The surface this nanobody covers is a stretch of helix and the loop that follows it, with charged side chains set around a few hydrophobic ones. It belongs to subunit I of an archaeal/vacuolar-type H+-ATPase from Paenibacillus.

Target sequence: MSRISVQVEDLRRAIQQCEQLRQRLLQQVATVKGISARLQEWKGKSAEELRMKMERFVQGANAKISELEQRIRELEAYISRMLEADRSLGWG

Starting nanobody: QVQLQESGGGLVQPGGSLRLSCAASGTGNLRYAAGWYRQAPGKERELVASILGSGRTNYAESVEGRFTISRDNVKNTLYLQMNSLKPEDTAMYYCRDIIRDSWGQGTQVTVSS

Backbone model:
């Protein structure tokens, strides 16, 4: 139950939270893209402005998704270094 | 989130061999700390073999000398070569991403005449 694993469990929780946020952003991107596809037959300046705003949102969300992926990789590497350094614990 | 898929289980005679595979997909990562665990009916899940990012391995005493853990970092796949199988090796075998504490669904290994 006990251990270095209190710190590792906190780091695992941080990974889970980053993953949950990443998944929510992916869902929002899919939703916005679906709306944008339905708006393609809508013409006029207001529709063009809306489509451009939706594309900017998608690009910003994708950038955040990439940032979260990098953060997750950094957390994984950190846990790996902790487990490598703690030779007194089995891995079970 | 994390998807680990084990394969290679089955029915085998005592003294036989099996090779288990575990493929990671999506966010799964078997390139750091990863391992094989097993659970027999009525028993607790136990470590069989683990491998660290450095390549350092650890084995349960009951399988040392008979089982070999390995992986292919390019394919993100973990393996367990099981030789000289005994009836007491009968169990559901699970792959684990030790970093994320994520588990596969398991593959059944049955050693019986």
């Amino acid at each position: 139950m006990s251990r270095i694993s209190v710190q590792v469990e906190d780091l695992r929780r941080a990974i889970q939270q980053c993953e949950q946020l990443r998944q929510r952003l992916l869902q929002q991107v899919a939703t916005v893209k679906g709306i944008s596809a339905r708006l393609q037959e809508w013409k006029g300046k207001s529709a063009e402005e809306l489509r451009m705003k939706m594309e900017r949102f998608v690009q910003g969300a994708n950038a955040k998704i990439s940032e979260l992926e990098q953060r997750i990789r950094e957390l994984e590497a950190y846990i790996s270094r902790m487990l490598e350094a703690d030779r007194s614990l089995g891995w079970g | 989130q994390v998807q680990l898929q084990e394969s290679g289980g089955g029915l085998v005679q005592p003294g036989g061999s099996l090779r288990l595979s575990c493929a990671a997909s999506g966010t799964g990562n078997l390139r750091y700390a990863a391992g094989w665990y097993r659970q027999a009916p009525g028993k607790e899940r136990e470590l069989v073999a683990s491998i660290l990012g450095s390549g350092r391995t650890n084995y349960a005493e009951s399988v040392e000398g008979r089982f070999t853990i390995s992986r292919d970092n390019v394919k993100n796949t973990l393996y367990l070569q099981m030789n000289s199988l005994k009836p007491e090796d009968t169990a559901m075998y699970y792959c684990r991403d030790i970093i994320r504490d994520s588990w596969g669904q398991g593959t059944q290994v049955t050693v019986s005449s």

Residues are numbered sequentially along each chain, not by an antibody scheme. The target's helices present Arg12, Ile15 and Glu19, along with a run from Ile72 to Glu84, and its loop adds Arg87, Gly90, Trp91 and Gly92. The binder's CDR1 lies by target Glu19 and Glu76, CDR2 by Glu84 and Trp91, and CDR3 reaches from Arg12 to Ser80.

All structures and effects here come from comparing computed models, and none is measured. Each variant is judged against the reference, the best design so far, which begins as the starting nanobody.

## Positions 29 and 56

What do Asn29→Ser and Arg56→Lys do to the binder? The pair is predicted to be neutral. Serine only grazes the target's Glu76, as asparagine does, and lysine keeps a positive charge near the target's Arg87. Binder Ser54 loses a hydrogen bond to target Glu84, while binder Thr27 picks up target Arg22. The reference stays.

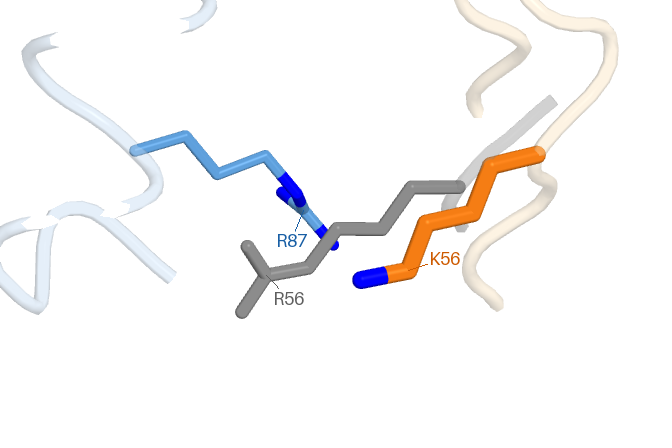
Arg56→Lys near target Arg87, with the old side chain in gray, the new one in orange and target residues in blue. In every panel, a dashed line is a polar contact in that particular model; only those that persist from model to model count as bonds in the text.

## A ring and an acid

How about Asn29→Tyr with Arg56→Glu? This variant is predicted to be strongly deleterious. An acid facing the target's Arg87 looks sensible, but no reliable binding pose emerges, so there are no new contacts to read. Either the reversed charge or the bulky ring near target Glu76 could be responsible.

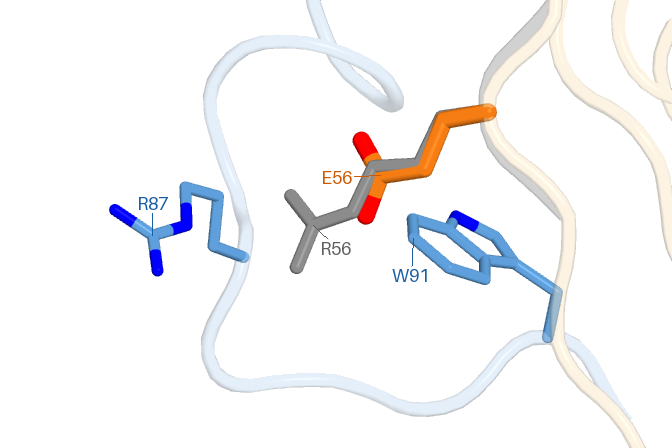
Arg56→Glu overlaid on the reference pose, with target Arg87 and Trp91.

## Two changes in CDR3

What follows from Ile98→Leu and Asp101→Glu? The predicted effect is neutral, and neither is kept. Binder residue 98 bonds to the target's Arg12 through its backbone, which leucine does equally well. The longer Glu101 adds a salt bridge to Arg12 but still sits near the target's like-charged Glu9, which may offset the gain.

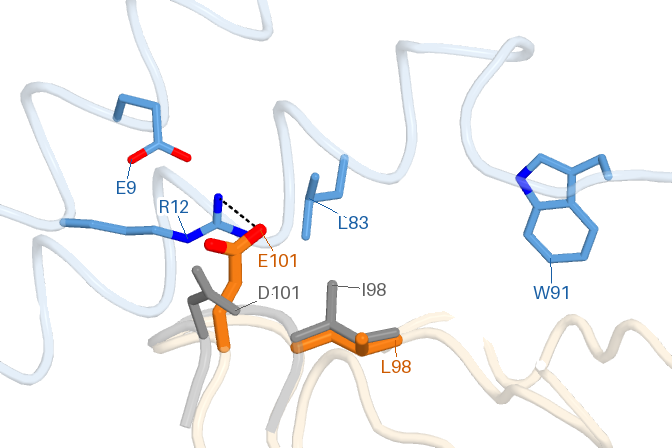
Asp101→Glu and Ile98→Leu, with target Glu9, Arg12, Leu83 and Trp91.

## Positions 27 and 100

How does the binder fare with Thr27→Asn and Arg100→Ala? Together they are predicted to be highly deleterious. In the reference, Thr27 rests against the target's Glu19, and Arg100 forms salt bridges to both Glu19 and Glu76. Alanine has neither the reach nor the charge for that, a plausible reason why the variant finds no dependable pose, though Asn27 may contribute.

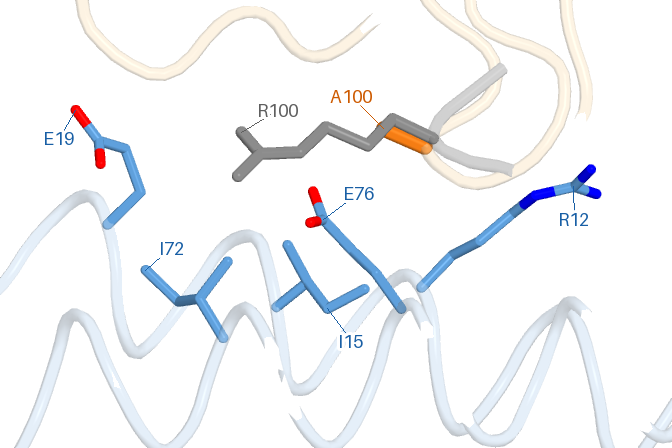
Arg100→Ala, with target Arg12, Ile15, Glu19, Ile72 and Glu76.

## A lysine and a proline

What happens with Ser54→Lys and Arg100→Pro? Their predicted effect is severely deleterious, and the binder cannot be placed with confidence. Lysine replaces a small residue that hydrogen-bonds to the target's Glu84. Proline removes the charge between target Glu19 and Glu76 and also constrains the CDR3 backbone. Either could unsettle the interface.

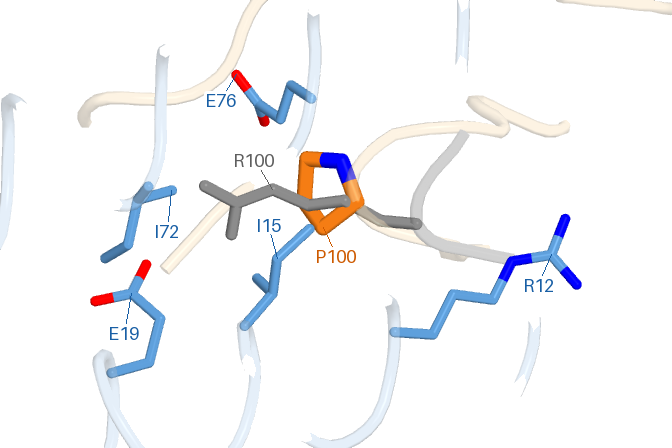
Arg100→Pro overlaid on the reference pose, with target Arg12, Ile15, Glu19, Ile72 and Glu76.

## Two valines

Do Arg56→Val and Ile99→Val change the picture? They are predicted to be neutral, so the reference stands. Val56 removes the positive charge near the target's Arg87 but makes no lasting contact itself. Val99, one carbon smaller than isoleucine, keeps the backbone bond to target Arg12 and the packing against Glu76, Ile79 and Ser80. A few added contacts elsewhere bring no clear advantage.

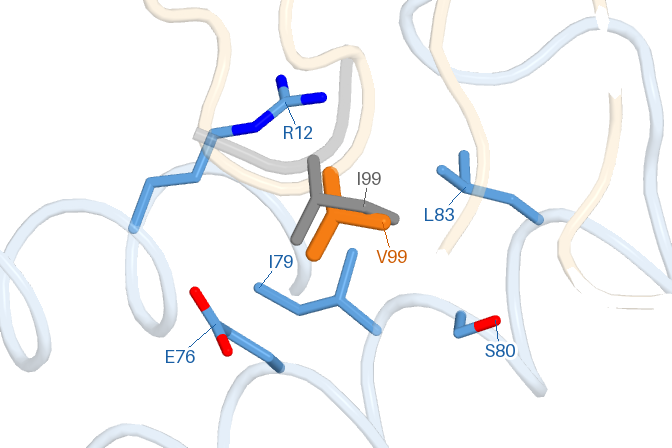
Ile99→Val, with target Arg12, Glu76, Ile79, Ser80 and Leu83.

## Neighbors in CDR3

What is the effect of Arg100→Gly with Asp101→Pro? The combination is predicted to be strongly deleterious. Glycine cannot bridge the target's Glu19 and Glu76, and proline replaces a residue lying against target Arg12. Both may also reshape the loop. No credible pose results, as in the earlier variants lacking the binder's Arg100.

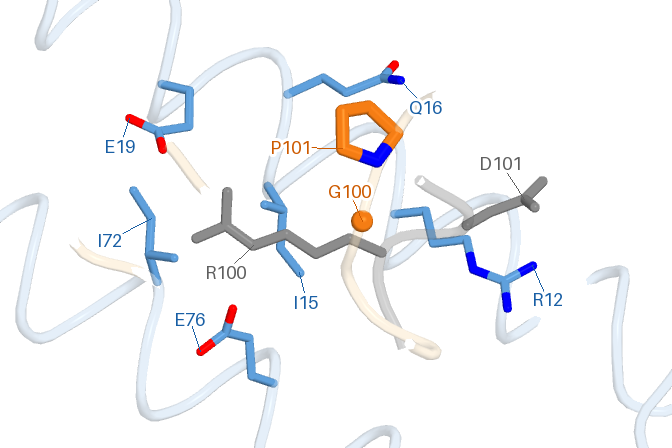
Arg100→Gly and Asp101→Pro overlaid on the reference pose, with target Arg12, Ile15, Gln16, Glu19, Ile72 and Glu76.

## Moving a tyrosine

Where do Tyr32→Ser and Gly53→Tyr lead? The prediction is neutral, and the variant is set aside. Serine gives up the ring's packing on target Glu76, Ala77 and Ser80. Tyr53 only brushes Ser80, and binder residues 53 and 54 lose their backbone bonds to target Glu84. New contacts with the target's loop may compensate: binder Leu47 meets Gly92, Ser50 meets Trp91, and Arg96 bonds to the backbone of Gly90.

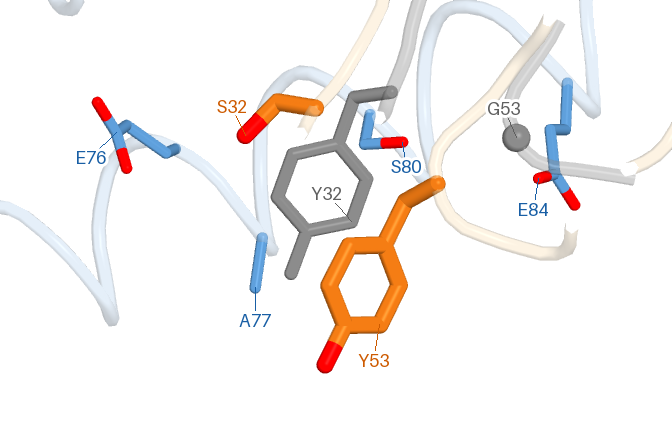
Tyr32→Ser and Gly53→Tyr, with target Glu76, Ala77, Ser80 and Glu84.

## Branched side chains at 32 and 56

What about Tyr32→Val and Arg56→Ile? This pair is predicted to be beneficial and becomes the reference. Val32 keeps only target Glu76 among the tyrosine's partners, and Ile56 has no steady partner, so the mutated side chains do not explain the gain.

It may come from a shift toward the target's loop. Binder Tyr37 and Ser50 now pack against Trp91, and binder Arg96 bonds to the Gly90 backbone, while the CDR2 backbone bonds to target Glu84 go. The previous variant shifts similarly without benefit, so this is a tentative reading.

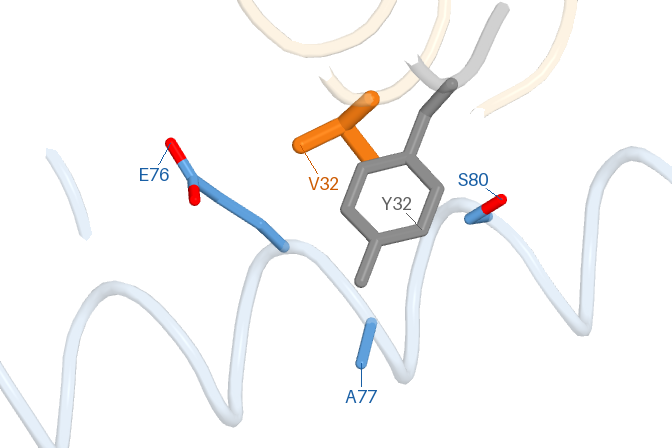
Tyr32→Val, with target Glu76, Ala77 and Ser80.

## Positions 50 and 56

How do Ser50→Ala and Ile56→Lys compare with the new reference? They are predicted to be beneficial, and both are carried forward. Ala50 still lies against the target's Trp91, and shedding a hydroxyl may suit that aromatic neighbor. Lys56, like isoleucine, holds no steady contact in this model.

Around the loop, binder Asn58 gains packing on Trp91 and binder Leu47 on Gly92. The binder's Tyr37 leaves Trp91 to bond with the Gly90 backbone, and its Arg96 loses a bond to Trp91. Neither mutation can be credited alone.

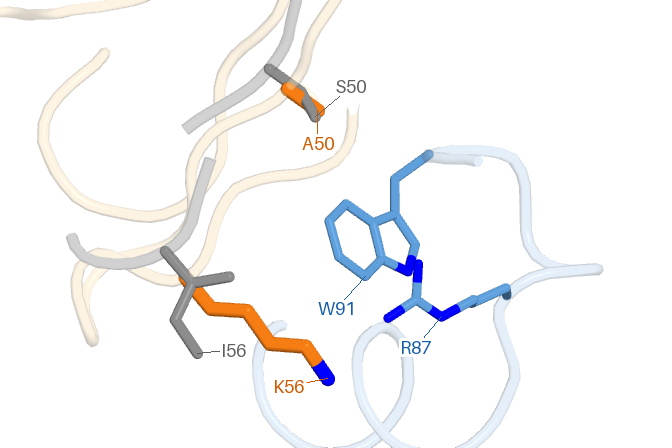
Ser50→Ala and Ile56→Lys, with target Arg87 and Trp91.

## Two phenylalanines

What comes of Val32→Phe and Leu52→Phe? The predicted effect is beneficial, making this the reference. Phe32 covers target Glu76, Ala77 and Ser80, as the original tyrosine does, and adds a backbone hydrogen bond to Ser80. Phe52 keeps leucine's contacts with target Glu84 and Trp91 and also reaches Leu83.

Binder Ala33 and Gly53 now engage Ser80 too, and binder Tyr37 returns to the Trp91 backbone, though binder Asp101 comes off target Arg12. The two broad rings plausibly seat the binder more snugly along the helix.

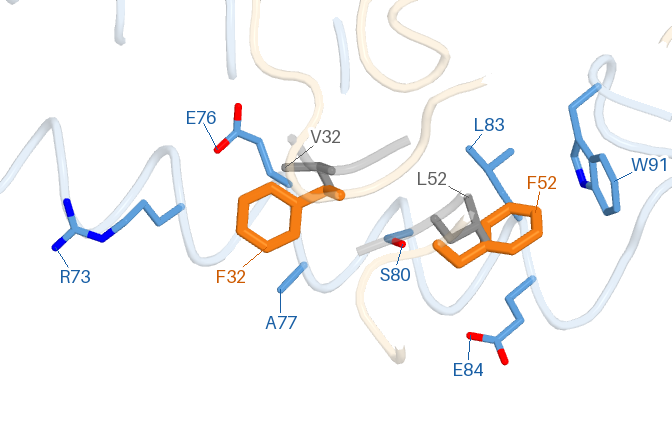
Leu52→Phe and Val32→Phe, with target Arg73, Glu76, Ala77, Ser80, Leu83, Glu84 and Trp91.

## Positions 54 and 99

How does the binder respond to Ser54→Asn and Ile99→Val? The variant is predicted to be strongly deleterious. Asn54 loses serine's hydrogen bond to the target's Glu84, although binder Lys56 gains a salt bridge there. The backbone bond to target Ser80 passes from binder Phe32 to Ala33.

Val99 keeps its contacts and appeared in a neutral variant earlier, so suspicion leans toward Asn54. But the first variant also lost a Ser54 bond at no evident cost, so the contacts do not fully explain the drop.

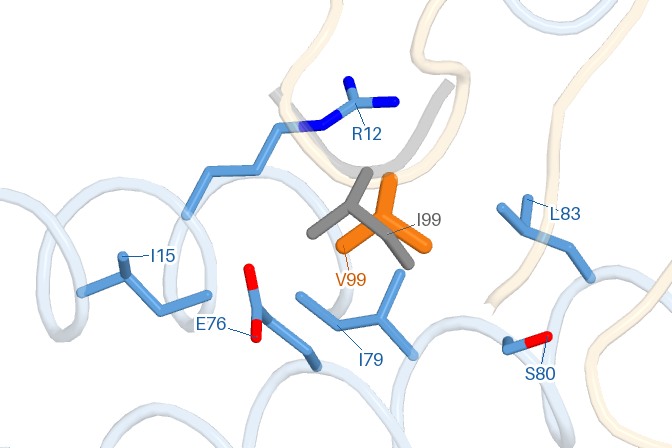
Ile99→Val, with target Arg12, Ile15, Glu76, Ile79, Ser80 and Leu83.

## A valine and a methionine

What do Ile98→Val and Arg100→Met bring? They are predicted to be highly deleterious. Methionine is long but uncharged: it lies against target Arg12, Ile15 and Gln16, and the salt bridges to Glu19 and Glu76 disappear. Val98 keeps its backbone bond to Arg12 but no longer reaches target Trp91, and binder Phe32 loses its bond to target Ser80. Packing seems a poor substitute for charge at position 100, though both mutations may contribute.

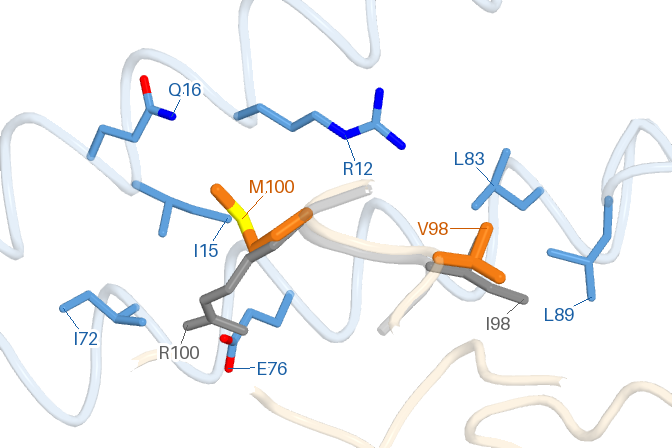
Arg100→Met and Ile98→Val, with target Arg12, Ile15, Gln16, Ile72, Glu76, Leu83 and Leu89.

## Along CDR2

What is predicted for Gly53→Pro with Asn58→Val? The pair comes out deleterious, though less so than the last variant. Proline, which has no backbone NH, rests against the target's Ser80 without glycine's hydrogen bond. Val58 gives up asparagine's bond to target Arg87 and its packing on Trp91. Binder Tyr37 and Ala50 also let go of Trp91, suggesting a looser hold on the loop.

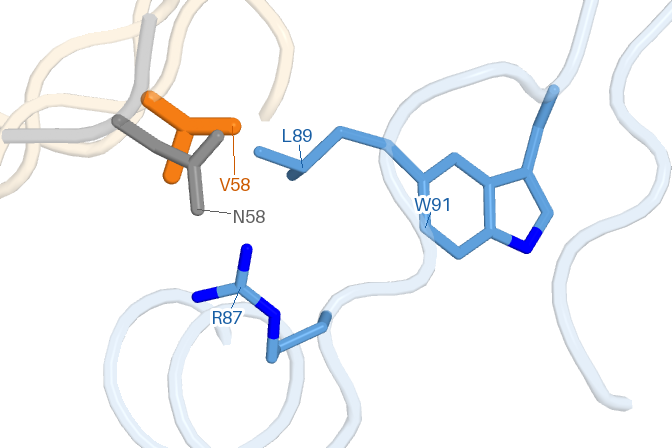
Asn58→Val, with target Arg87, Leu89 and Trp91.

## Positions 52 and 100

How do Phe52→Tyr and Arg100→Glu turn out? Their predicted effect is severely deleterious, with no trustworthy pose. Glu100 would put a negative charge between the target's Glu19 and Glu76, the likelier cause given the other variants at this position. Tyr52 adds a hydroxyl to the ring by target Leu83 and Trp91, but its own effect cannot be separated.

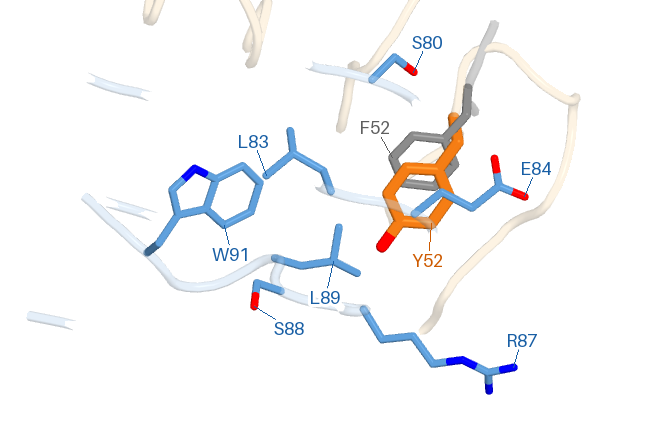
Phe52→Tyr overlaid on the reference pose, with target Ser80, Leu83, Glu84, Arg87, Ser88, Leu89 and Trp91.

## Aliphatic residues at 52 and 53

What happens with Phe52→Ile and Gly53→Leu? This variant is predicted to be strongly deleterious. Ile52 still touches target Glu84 and Trp91 but misses Leu83. Leu53 trades glycine's backbone bond to target Ser80 for side-chain packing, and binder Ala33 and Lys56 lose their contacts with Ser80 and Glu84, respectively. The fit along the helix appears to loosen.

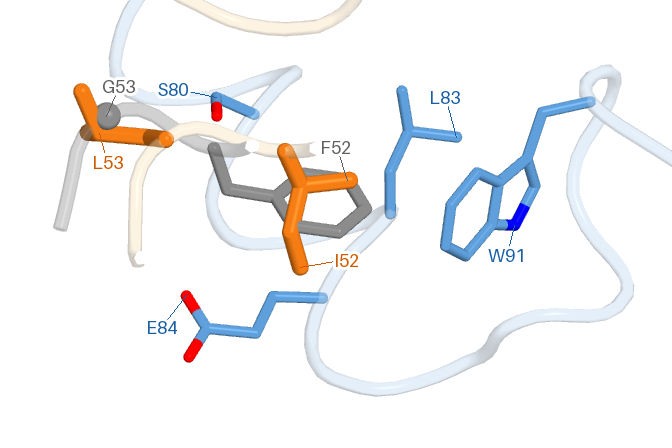
Phe52→Ile and Gly53→Leu, with target Ser80, Leu83, Glu84 and Trp91.

## A leucine and a serine

And Phe52→Leu with Gly53→Ser? These are predicted to be highly deleterious too. Ser53 makes hydrogen bonds to target Ser80 and Glu84, but Leu52 falls short of Leu83, and binder Phe32 and Ala33 lose their bond and packing at Ser80. Binder Asp97 also approaches target Glu76, and binder Arg100 nears target Arg73, both like-charge pairings. The added hydrogen bonds apparently cannot make up for all this.

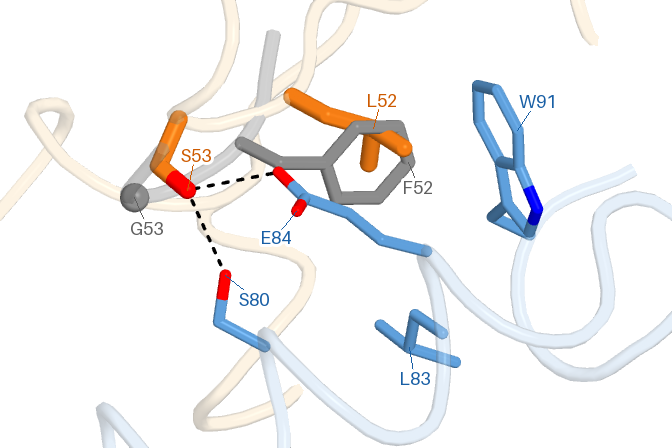
Phe52→Leu and Gly53→Ser, with target Ser80, Leu83, Glu84 and Trp91.

## What this surface asks of a binder

The best design is the variant that introduces the two phenylalanines. It differs from the start by Tyr32→Phe, Ser50→Ala, Leu52→Phe and Arg56→Lys, and is predicted to be far better, with a confidently modelled interface.

Final sequence: QVQLQESGGGLVQPGGSLRLSCAASGTGNLRFAAGWYRQAPGKERELVAAIFGSGKTNYAESVEGRFTISRDNVKNTLYLQMNSLKPEDTAMYYCRDIIRDSWGQGTQVTVSS

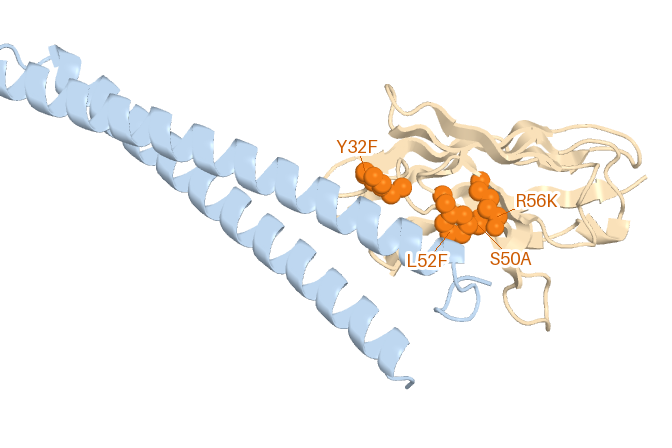
The whole final complex, with the target in pale blue, the binder in pale orange and the side chains that differ from the start as orange spheres.

Mutations come in pairs throughout, so preferences at single positions remain inferences. Most consistently, the predictions favor arginine at binder position 100, bridging the target's Glu19 and Glu76. Every variant that replaces it fares far worse. Beside it, binder residues 98 and 99 hold target Arg12 through their backbones, and the best design keeps isoleucine at both.

Along the helix, the predictions favor phenylalanine at binder position 32, over target Glu76, Ala77 and Ser80, and at 52, spanning Leu83, Glu84 and Trp91. With those rings in place, they favor keeping the binder's Gly53 and Ser54, small residues that bond to Ser80 and Glu84, although an earlier variant tolerates tyrosine at 53.

At the loop, the favored arrangement surrounds target Trp91 with binder Tyr37, Leu47, Ala50 and Asn58, the last also bonding to target Arg87. Binder position 56 accepts basic and aliphatic residues alike, while the one variant with an acid there fares poorly. The predictions argue against removing or reversing the charge at 100, and against giving up the ring at 52 while adding a side chain at 53, even when that brings new hydrogen bonds.